The target was an Rrf2 family transcriptional regulator from a Poribacteria bacterium.

Target sequence: MGGTQMHLSAKLKYALCAMLELGLQHRNQFISVTTLSEKRSIPGPFLEKLLLELKRAGLTVSRRGPDGGYSLALPPDEIRIGDIFTAVDGPVNFSEGFELQESSEICGFFAELEQEVRDVLNTKTLHELCCHARKIKRLPQPTHSHPFSI

Starting antibody Fv, numbered sequentially along each chain: VH: QVQLQESGPGLVKPSETLSLTCTVSGYFMGPGFSYGWIRQPPGKGLEWIGSIRRNGSTSYNPSLKTRVTISVDTSKNQFSLKLSSVTAADTAVYYCARLFEYYSGGGYYFDDENNIWGQGTMVTVSS VL: QSALTQPPSASGSPGQSVTISCTGTSSDVGDLNSVSWYQQHPGKAPKLMIYEVDRRASGVPDRFSGSKSGNTASLTVSGLQAEDEADYYCSSSLGDGRLVFGGGTKLTVL

Here is the predicted structure of the unmutated complex.
């Protein structure tokens, strides 16, 4: 059984922030690690490692060169929030950190509960997070965005 | 480390259905990848059969489209190939692969780590 | 089926450069198509060498380079070494979810 805390890890919080920023950009616009680090107040070396993990998971793509950086691998409405969790922290696991065997009844019950949480996370998309962020900021559109077309 | 492994019968009778499964290990099937089947007849070149994304979206080689079905089971981390009405011309080494996402509409996709192939399995079509 | 034309063979001596061409129609190897190159040693699965026309895959020596002009993509292997002897395949993404391979080129190191 893991600890009593039900918190988003710092890594996952930064991953969500990074993915949100990428989701708010134009489809074909790459954002540099430096720019993303500054916009979301994420330490640069940590962000570099994090973006590589997201790329390994098939959530981001990268481009080298002066106009390079990172962008989303697919439309925000095709990226589930659960995909981001899995990419950086692994599957949701209420019993993480527990080193002793549990009774089969307790383990089975929490395995079912973990699956229900994963199912809920997988019903939410990055698009919904982007929409939520736009509502909260109530900002004028800084530039005209193309619809995500793939 | 992500690995792909083909499995299925090595011998199939003419007119029957060739059926193969690719098991992805070491990581989850990511939503941005394309999972494909490629074959190579003995002494011949590579032929792309088709691909599938985790969401079930497929693309098929037009020359094989009427005989090919590719499916995915994300809970088992697997995708499969069914090729119906086989003949001796379908004898080949069959590879599964996790391929990079390609780009259309004026941009491109970079991912050198997404191109991962299985070791291949020989399927012979013979009476 | 292959819509991409490669020479069936190519050869060079150690230290030389060899270029393998891959030619198709404008719909197969045009401005919008992403071209890749694979190396295949006997009995092994193909290994990605070049993607997106001119980008080297991780761990690929810089003596491998790719380019595209018109409807022809090219793989250049400079400083030829014995281990470069293999079959080489180009592939192209057609922008509608389809992928095509060239017929392959057997590179011999003399």
């Amino acid at each position: 059984m893991g600890g009593t805390q039900m918190h988003l890890s710092a890594k996952l919080k930064y991953a969500l922030c990074a993915m949100l920023e990428l989701g708010l950009q134009h489809r074909n616009q790459f954002i540099s690690v430096t720019t993303l680090s500054e916009k979301r107040s994420i330490p640069g070396p940590f962000l570099e490692k994090l973006l590589l993990e997201l790329k390994r998971a098939g959530l981001t793509v990268s481009r080298r060169g002066p106009d390079g950086g990172y962008s989303l691998a697919l439309p925000p409405d095709e990226i589930r929030i659960g995909d981001i969790f899995t990419a950086v922290d692994g599957p949701v696991n209420f019993s993480e950190g527990f080193e002793l065997q549990e009774s089969s009844e307790i383990c089975g019950f929490f395995a079912e509960l973990e699956q229900e949480v994963r199912d809920v996370l997988n019903t939410k998309t990055l698009h919904e997070l982007c929409c939520h962020a736009r509502k909260i900021k109530r900002l004028p559109q800084p530039t005209h965005s193309h619809p995500f077309s793939i | 480390q992500v690995q792909l492994q083909e499995s299925g019968p090595g011998l199939v009778k003419p007119s029957e259905t060739l059926s193969l499964t690719c098991t992805v290990s070491g990581y989850f099937m990511g939503p941005g990848f394309s999972y494909g089947w490629i074959r190579q007849p003995p002494g011949k070149g590579l032929e792309w059969i088709g691909s599938i994304r985790r969401n079930g979206s497929t693309s098929y080689n037009p020359s094989l489209k009427t005989r090919v079905t590719i499916s995915v089971d994300t809970s088992k981390n697997q995708f499969s190939l069914k090729l119906s009405s086989v003949t001796a011309a379908d004898t080949a080494v069959y590879y599964c692969a996790r391929l990079f996402e390609y780009y259309s509409g004026g941009g491109y996709y970079f991912d050198d780590e997404n191109n991962i192939w299985g070791q291949g399995t020989m399927v012979t079509v013979s009476s | 089926q292959s819509a991409l034309t490669q020479p069936p063979s190519a050869s060079g001596s150690p230290g030389q450069s060899v270029t393998i061409s891959c030619t198709g129609t404008s719909s197969d190897v045009g401005d919008l198509n992403s071209v890749s190159w694979y190396q295949q040693h006997p009995g092994k699965a193909p290994k990605l060498m070049i993607y997106e026309v001119d980008r080297r895959a991780s761990g690929v020596p810089d003596r491998f380079s790719g380019s595209k002009s018109g409807n022809t993509a090219s793989l250049t292997v400079s400083g030829l070494q014995a281990e470069d002897e293999a079959d080489y395949y180009c592939s192209s993404s057609l922008g509608d979810g389809r992928l095509v391979f060239g017929g392959g080129t057997k590179l011999t190191v003399l």

All structures and effects on binding described here were predicted by computation, not measured.

The first step applied heavy F28H + Y108F + F110L. Phe28, in CDR-H1, rested against target Thr86, while the two CDR-H3 residues had no lasting contact. Predicted binding was weaker, and the starting design remained the incumbent. The variant could not be placed reliably on the target, and no single edit could be blamed.

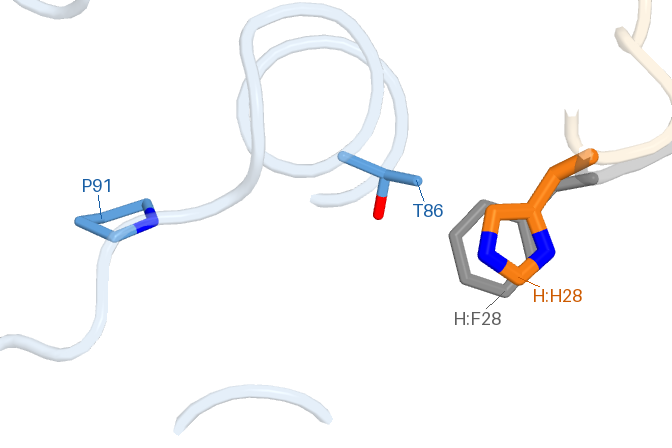
Heavy F28H near target Thr86 and Pro91, with the old side chain gray, the new one orange and target residues blue. In every panel, a dashed line is a polar contact in that particular model; the text follows the consensus of the predictions, so the two can differ.

Heavy R54Y replaced a CDR-H2 arginine that formed a salt bridge with target Asp83, close to the like charge of target Arg80. Predicted binding became much weaker. No dependable pose emerged, suggesting that the bridge was worth more than any relief from repulsion.

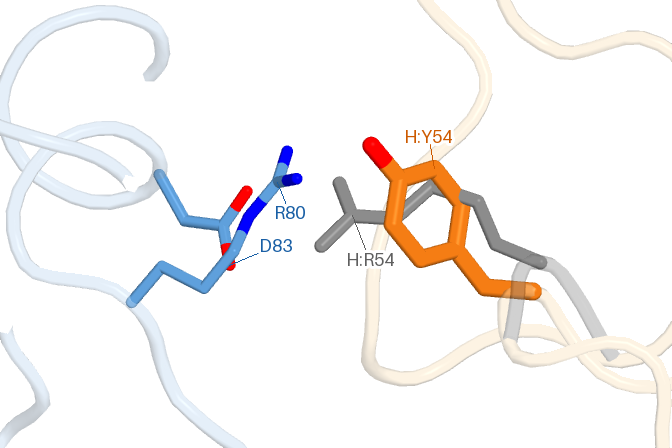
Heavy R54Y, laid onto the earlier pose, with target Arg80 and Asp83.

Heavy F33G removed a CDR-H1 ring that lay over target Ala57 and Gly58. The result was far weaker predicted binding, with the antibody's position uncertain. Small target residues leave their backbone accessible to a ring, and glycine probably gave up this cover while loosening its own loop.

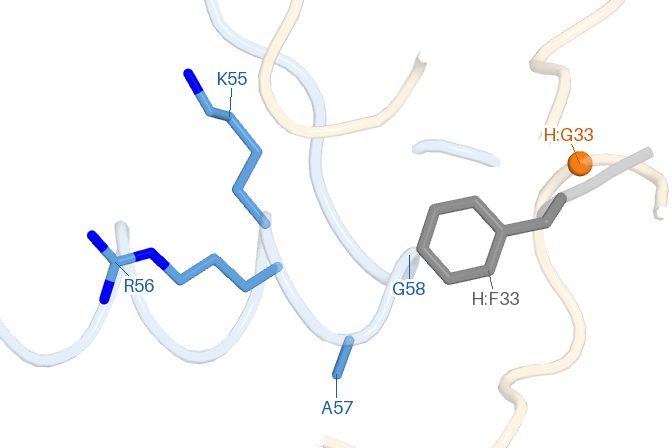
Heavy F33G beside target Lys55 through Gly58.

Next came heavy P31V + F110L + D112L. Of the three original residues, only Pro31 in CDR-H1 engaged the target steadily, sitting against Leu59, Leu74 and Asp83. Predicted binding weakened sharply, and no reliable complex was obtained. Losing proline's rigid ring was a plausible cause, although the CDR-H3 edits may have contributed.

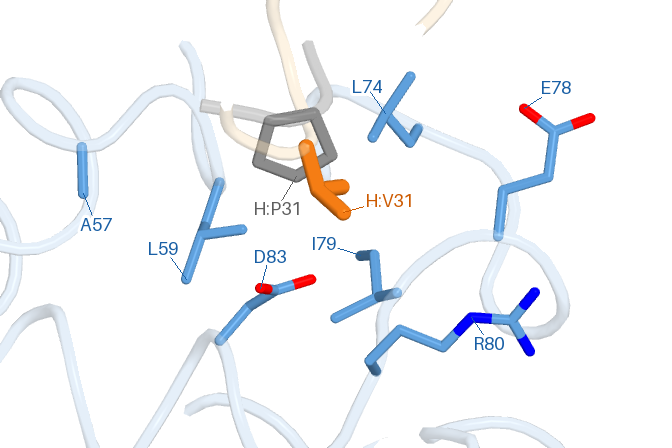
Heavy P31V among target Leu59, Leu74 and Asp83.

Heavy F100R + S104D + D111L altered CDR-H3, where Phe100 and Ser104 had no persistent contact and Asp111 only grazed target Lys55. Predicted binding was stronger, and this variant became the incumbent. In a shifted pose, heavy Arg100 hydrogen-bonded to the backbone of target Lys55 and Thr60 and joined heavy Leu111 against target Val61; heavy Asp104 merely brushed target Arg27. Heavy Tyr103 gained hydrogen bonds to target Asn28 and Ala73, while CDR-H1 gained a hydrogen bond but lost some packing. Better engagement of the strand bearing Val61 may explain the gain, but the edits were not tested separately.

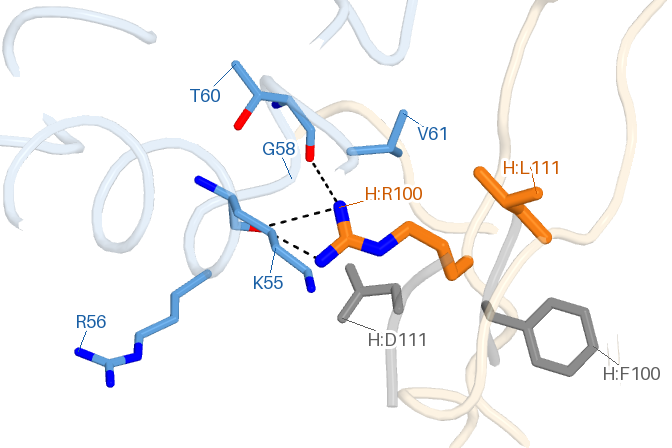
Heavy F100R + D111L with target Lys55, Thr60 and Val61.

Heavy P31R changed the proline alone, which now touched target Leu59 and Asp83. This left predicted binding much weaker and the pose unresolved. Although arginine could in principle pair with Asp83, a long, charged side chain probably suited this partly hydrophobic site less well than a compact ring.

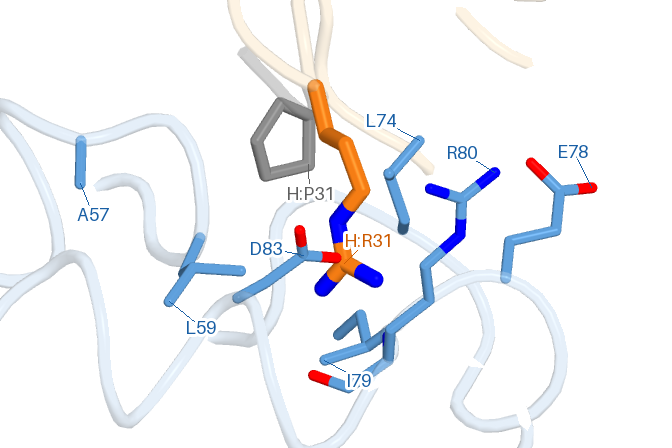
Heavy P31R, laid onto the earlier pose, with target Leu59, Leu74, Asp83 and Arg80.

Heavy P31S + E101P + N115F combined another replacement of that proline with two CDR-H3 edits. Glu101 had lightly touched target Val61, Ala73 and Leu74, and Asn115 had no regular partner. Far weaker predicted binding followed, without a trustworthy pose. Removing one proline and introducing another could have disturbed either loop.

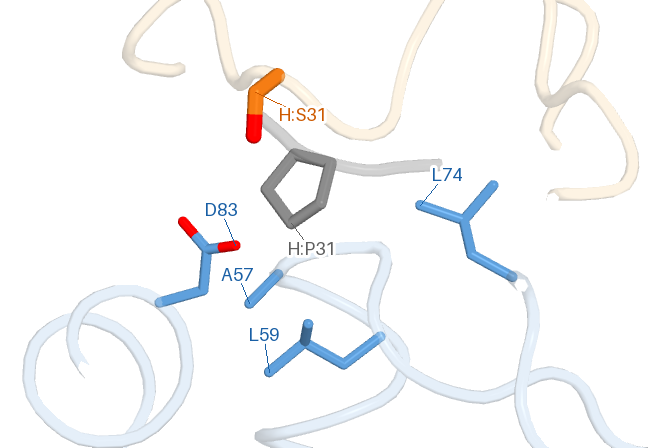
Heavy P31S, laid onto the earlier pose, with target Ala57, Leu59, Leu74 and Asp83.

Heavy E101L exchanged the same glutamate, at the edge of those nonpolar target residues, for leucine. Predicted binding was much stronger, and the edit was carried into a new incumbent. Leu101 itself only skimmed target Val61 and Ala73. However, heavy Pro31 regained target Leu74, heavy Phe33 regained target Ala57, and the backbone of light Arg56 bonded to target Arg64, although heavy Tyr27 lost its hydrogen bond to target Ala57. Removing a charge from a hydrophobic neighborhood probably allowed the surrounding loops to settle.

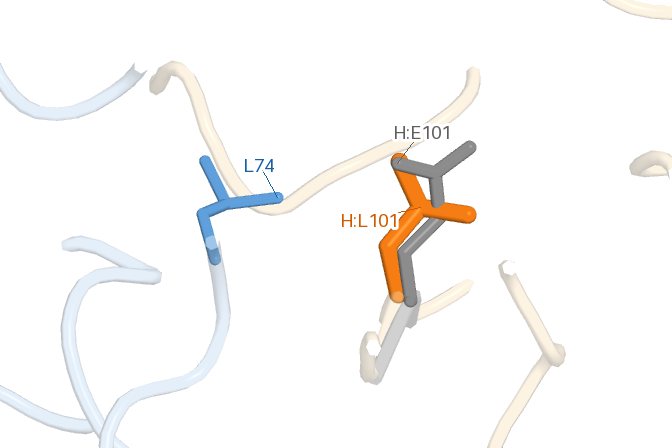
Heavy E101L near target Leu74.

The following step was heavy G32S + R53D + R54K. Gly32 shared a backbone hydrogen bond with target Gly58, while Arg53 and Arg54 formed salt bridges with target Glu78 and Asp83, respectively. Predicted binding proved far weaker. Ser32 still bonded to the Gly58 backbone and reached target Leu74, but both bridges vanished. Their loss, with a new negative charge near an acidic patch, was a likely explanation, though no edit was isolated.

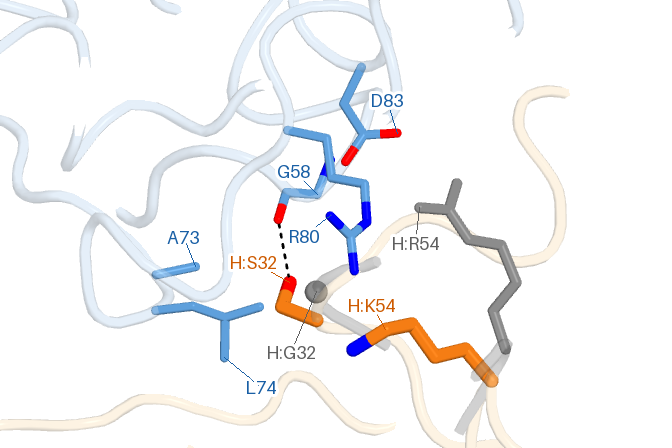
Heavy G32S + R54K with target Gly58, Leu74, Arg80 and Asp83.

Heavy Y102F + Y108R was then combined with light E52I. Tyr102 lay against target Phe30 and Val61. Tyr108 now covered target Leu74, Pro75 and Glu78 and hydrogen-bonded to the glutamate, while light Glu52, in CDR-L2, formed a salt bridge with target Arg63. Together the edits made predicted binding much weaker. Phe102 kept its packing, but Arg108 disengaged and light Ile52 hardly reached Arg63. Heavy Tyr109 took over contacts with Pro75 and Glu78, apparently without making up for the losses.

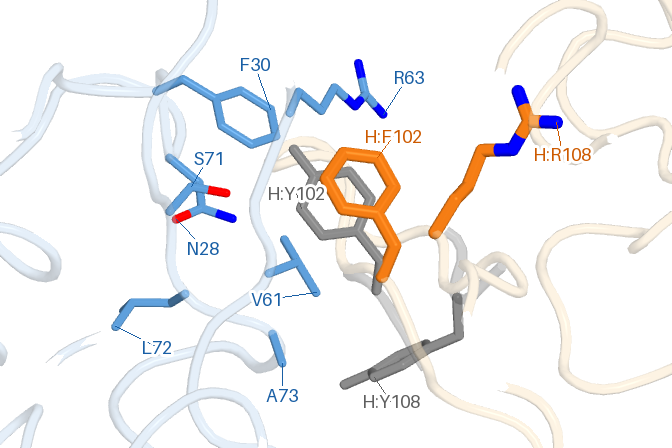
Heavy Y102F + Y108R, with target Phe30, Val61 and Arg63 among the residues drawn.

Heavy P31N + R54K, with light R56K, altered the proline beside target Leu59, Leu74 and Asp83, the arginine paired with Asp83, and the residue whose backbone bonded to target Arg64. A large weakening of predicted binding resulted. Asn31 hydrogen-bonded to Asp83 but left both leucines, and neither lysine held a contact. One new polar bond evidently did not offset these combined losses.

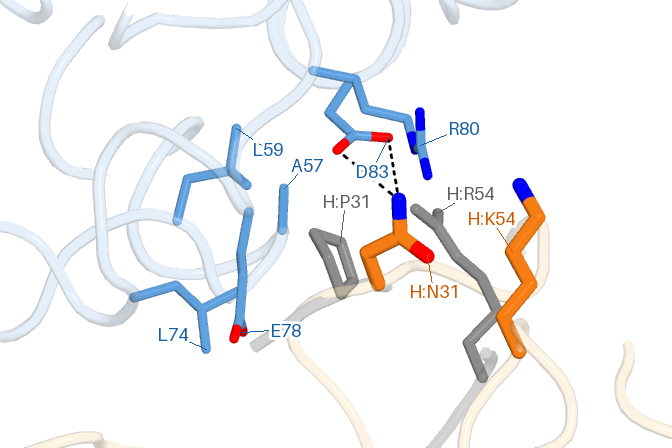
Heavy P31N + R54K with target Leu59, Leu74, Arg80 and Asp83.

Heavy Y108F removed only the hydroxyl from the tyrosine that covered target Leu74 and Pro75 and bonded to Glu78. Predicted binding was far weaker. Phe108 retained only Pro75, and heavy Gly32, Arg100 and Tyr102 each lost a contact. The hydroxyl probably anchored the ring and, through it, helped seat the neighboring loops.

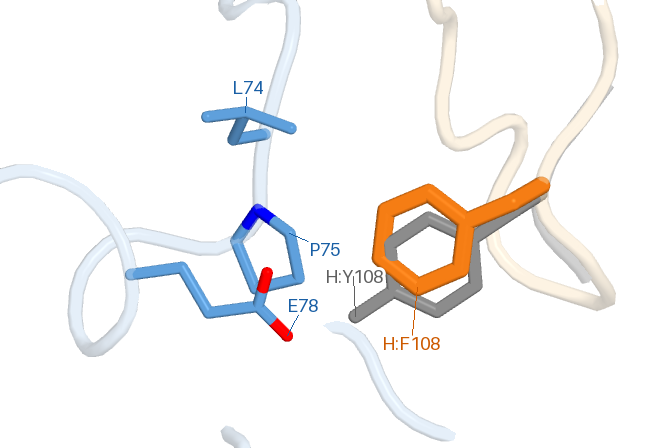
Heavy Y108F with target Leu74, Pro75 and Glu78.

Heavy Y102L put an aliphatic side chain in place of the ring against target Phe30 and Val61. It gave weaker predicted binding. Leu102 touched target Val61 and Ala73 but missed Phe30, while heavy Arg100 lost packing and heavy Gly32 its backbone bond. Because phenylalanine had preserved the local contacts, the aromatic ring seemed to be what reached Phe30.

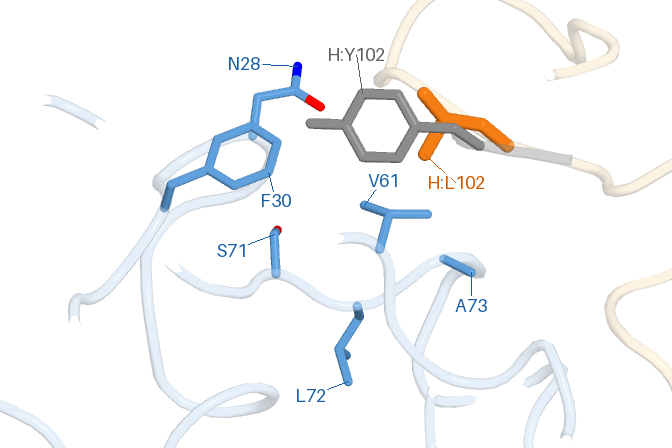
Heavy Y102L with target Phe30, Val61 and Ala73.

Heavy R53Y substituted a neutral ring for the arginine paired with target Glu78. Predicted binding turned much weaker. Tyr53 found no stable partner, and heavy Pro31 slipped from target Leu74. New hydrogen bonds to the target backbone elsewhere apparently could not replace what arginine had supplied.

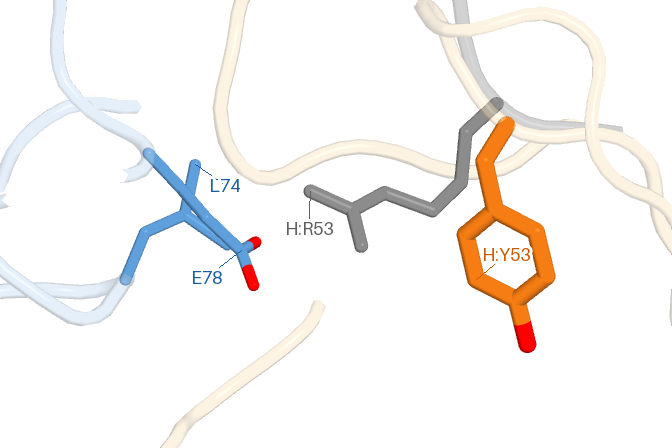
Heavy R53Y near target Leu74 and Glu78.

Heavy R53K kept a positive charge at the same position opposite target Glu78. Here too, predicted binding was far weaker. Lys53 preserved the salt bridge, yet heavy Pro31, Gly32 and Tyr108 each lost a contact. Charge alone therefore seemed insufficient; arginine's reach and flat guanidinium group may have held the bridge in a geometry that suited its neighbors.

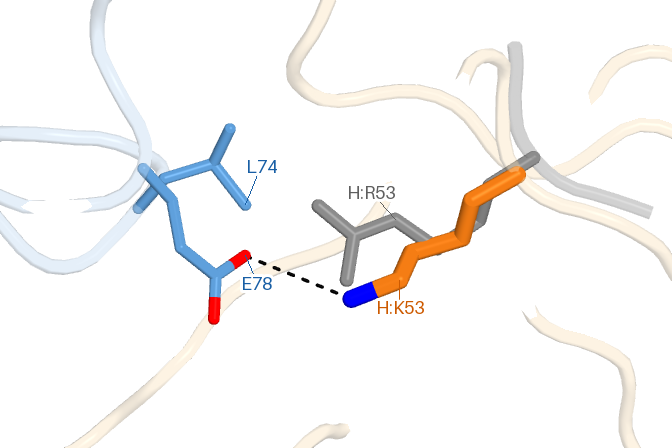
Heavy R53K near target Leu74 and Glu78.

The best design overall carried heavy F100R + E101L + S104D + D111L. Its modelled interface was confident, and its predicted binding was much stronger than that of the starting antibody.

Final sequence: VH: QVQLQESGPGLVKPSETLSLTCTVSGYFMGPGFSYGWIRQPPGKGLEWIGSIRRNGSTSYNPSLKTRVTISVDTSKNQFSLKLSSVTAADTAVYYCARLRLYYDGGGYYFLDENNIWGQGTMVTVSS VL: QSALTQPPSASGSPGQSVTISCTGTSSDVGDLNSVSWYQQHPGKAPKLMIYEVDRRASGVPDRFSGSKSGNTASLTVSGLQAEDEADYYCSSSLGDGRLVFGGGTKLTVL

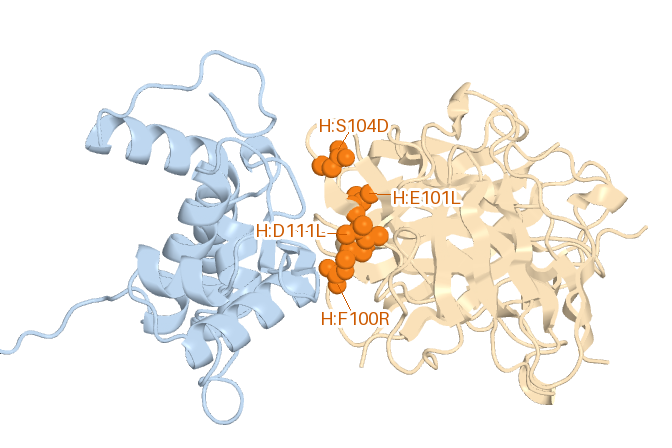
The final complex, with the target pale blue, the binder pale orange and the side chains that differ from the start as orange spheres.

For this target, the predictions favored arginines at heavy 53 and 54, facing target Glu78 and Asp83, and a tyrosine at heavy 108 to cover target Leu74 and Pro75 while bonding to Glu78. They favored a compact proline at heavy 31 against the target leucines, and aromatic rings at heavy 33 and 102, over target Ala57–Gly58 and Phe30–Val61, respectively. Near target Val61, leucine was preferred to glutamate at heavy 101, with Arg100 and Leu111 supported only as part of a joint change. Backbone bonds from heavy Gly32 and Tyr103, and light Glu52 opposite target Arg63, also featured in the best model, though their separate value was not established. The predictions argued against placing charge beside the hydrophobic patches, removing these rings or the Tyr108 hydroxyl, and assuming that lysine can stand in for arginine.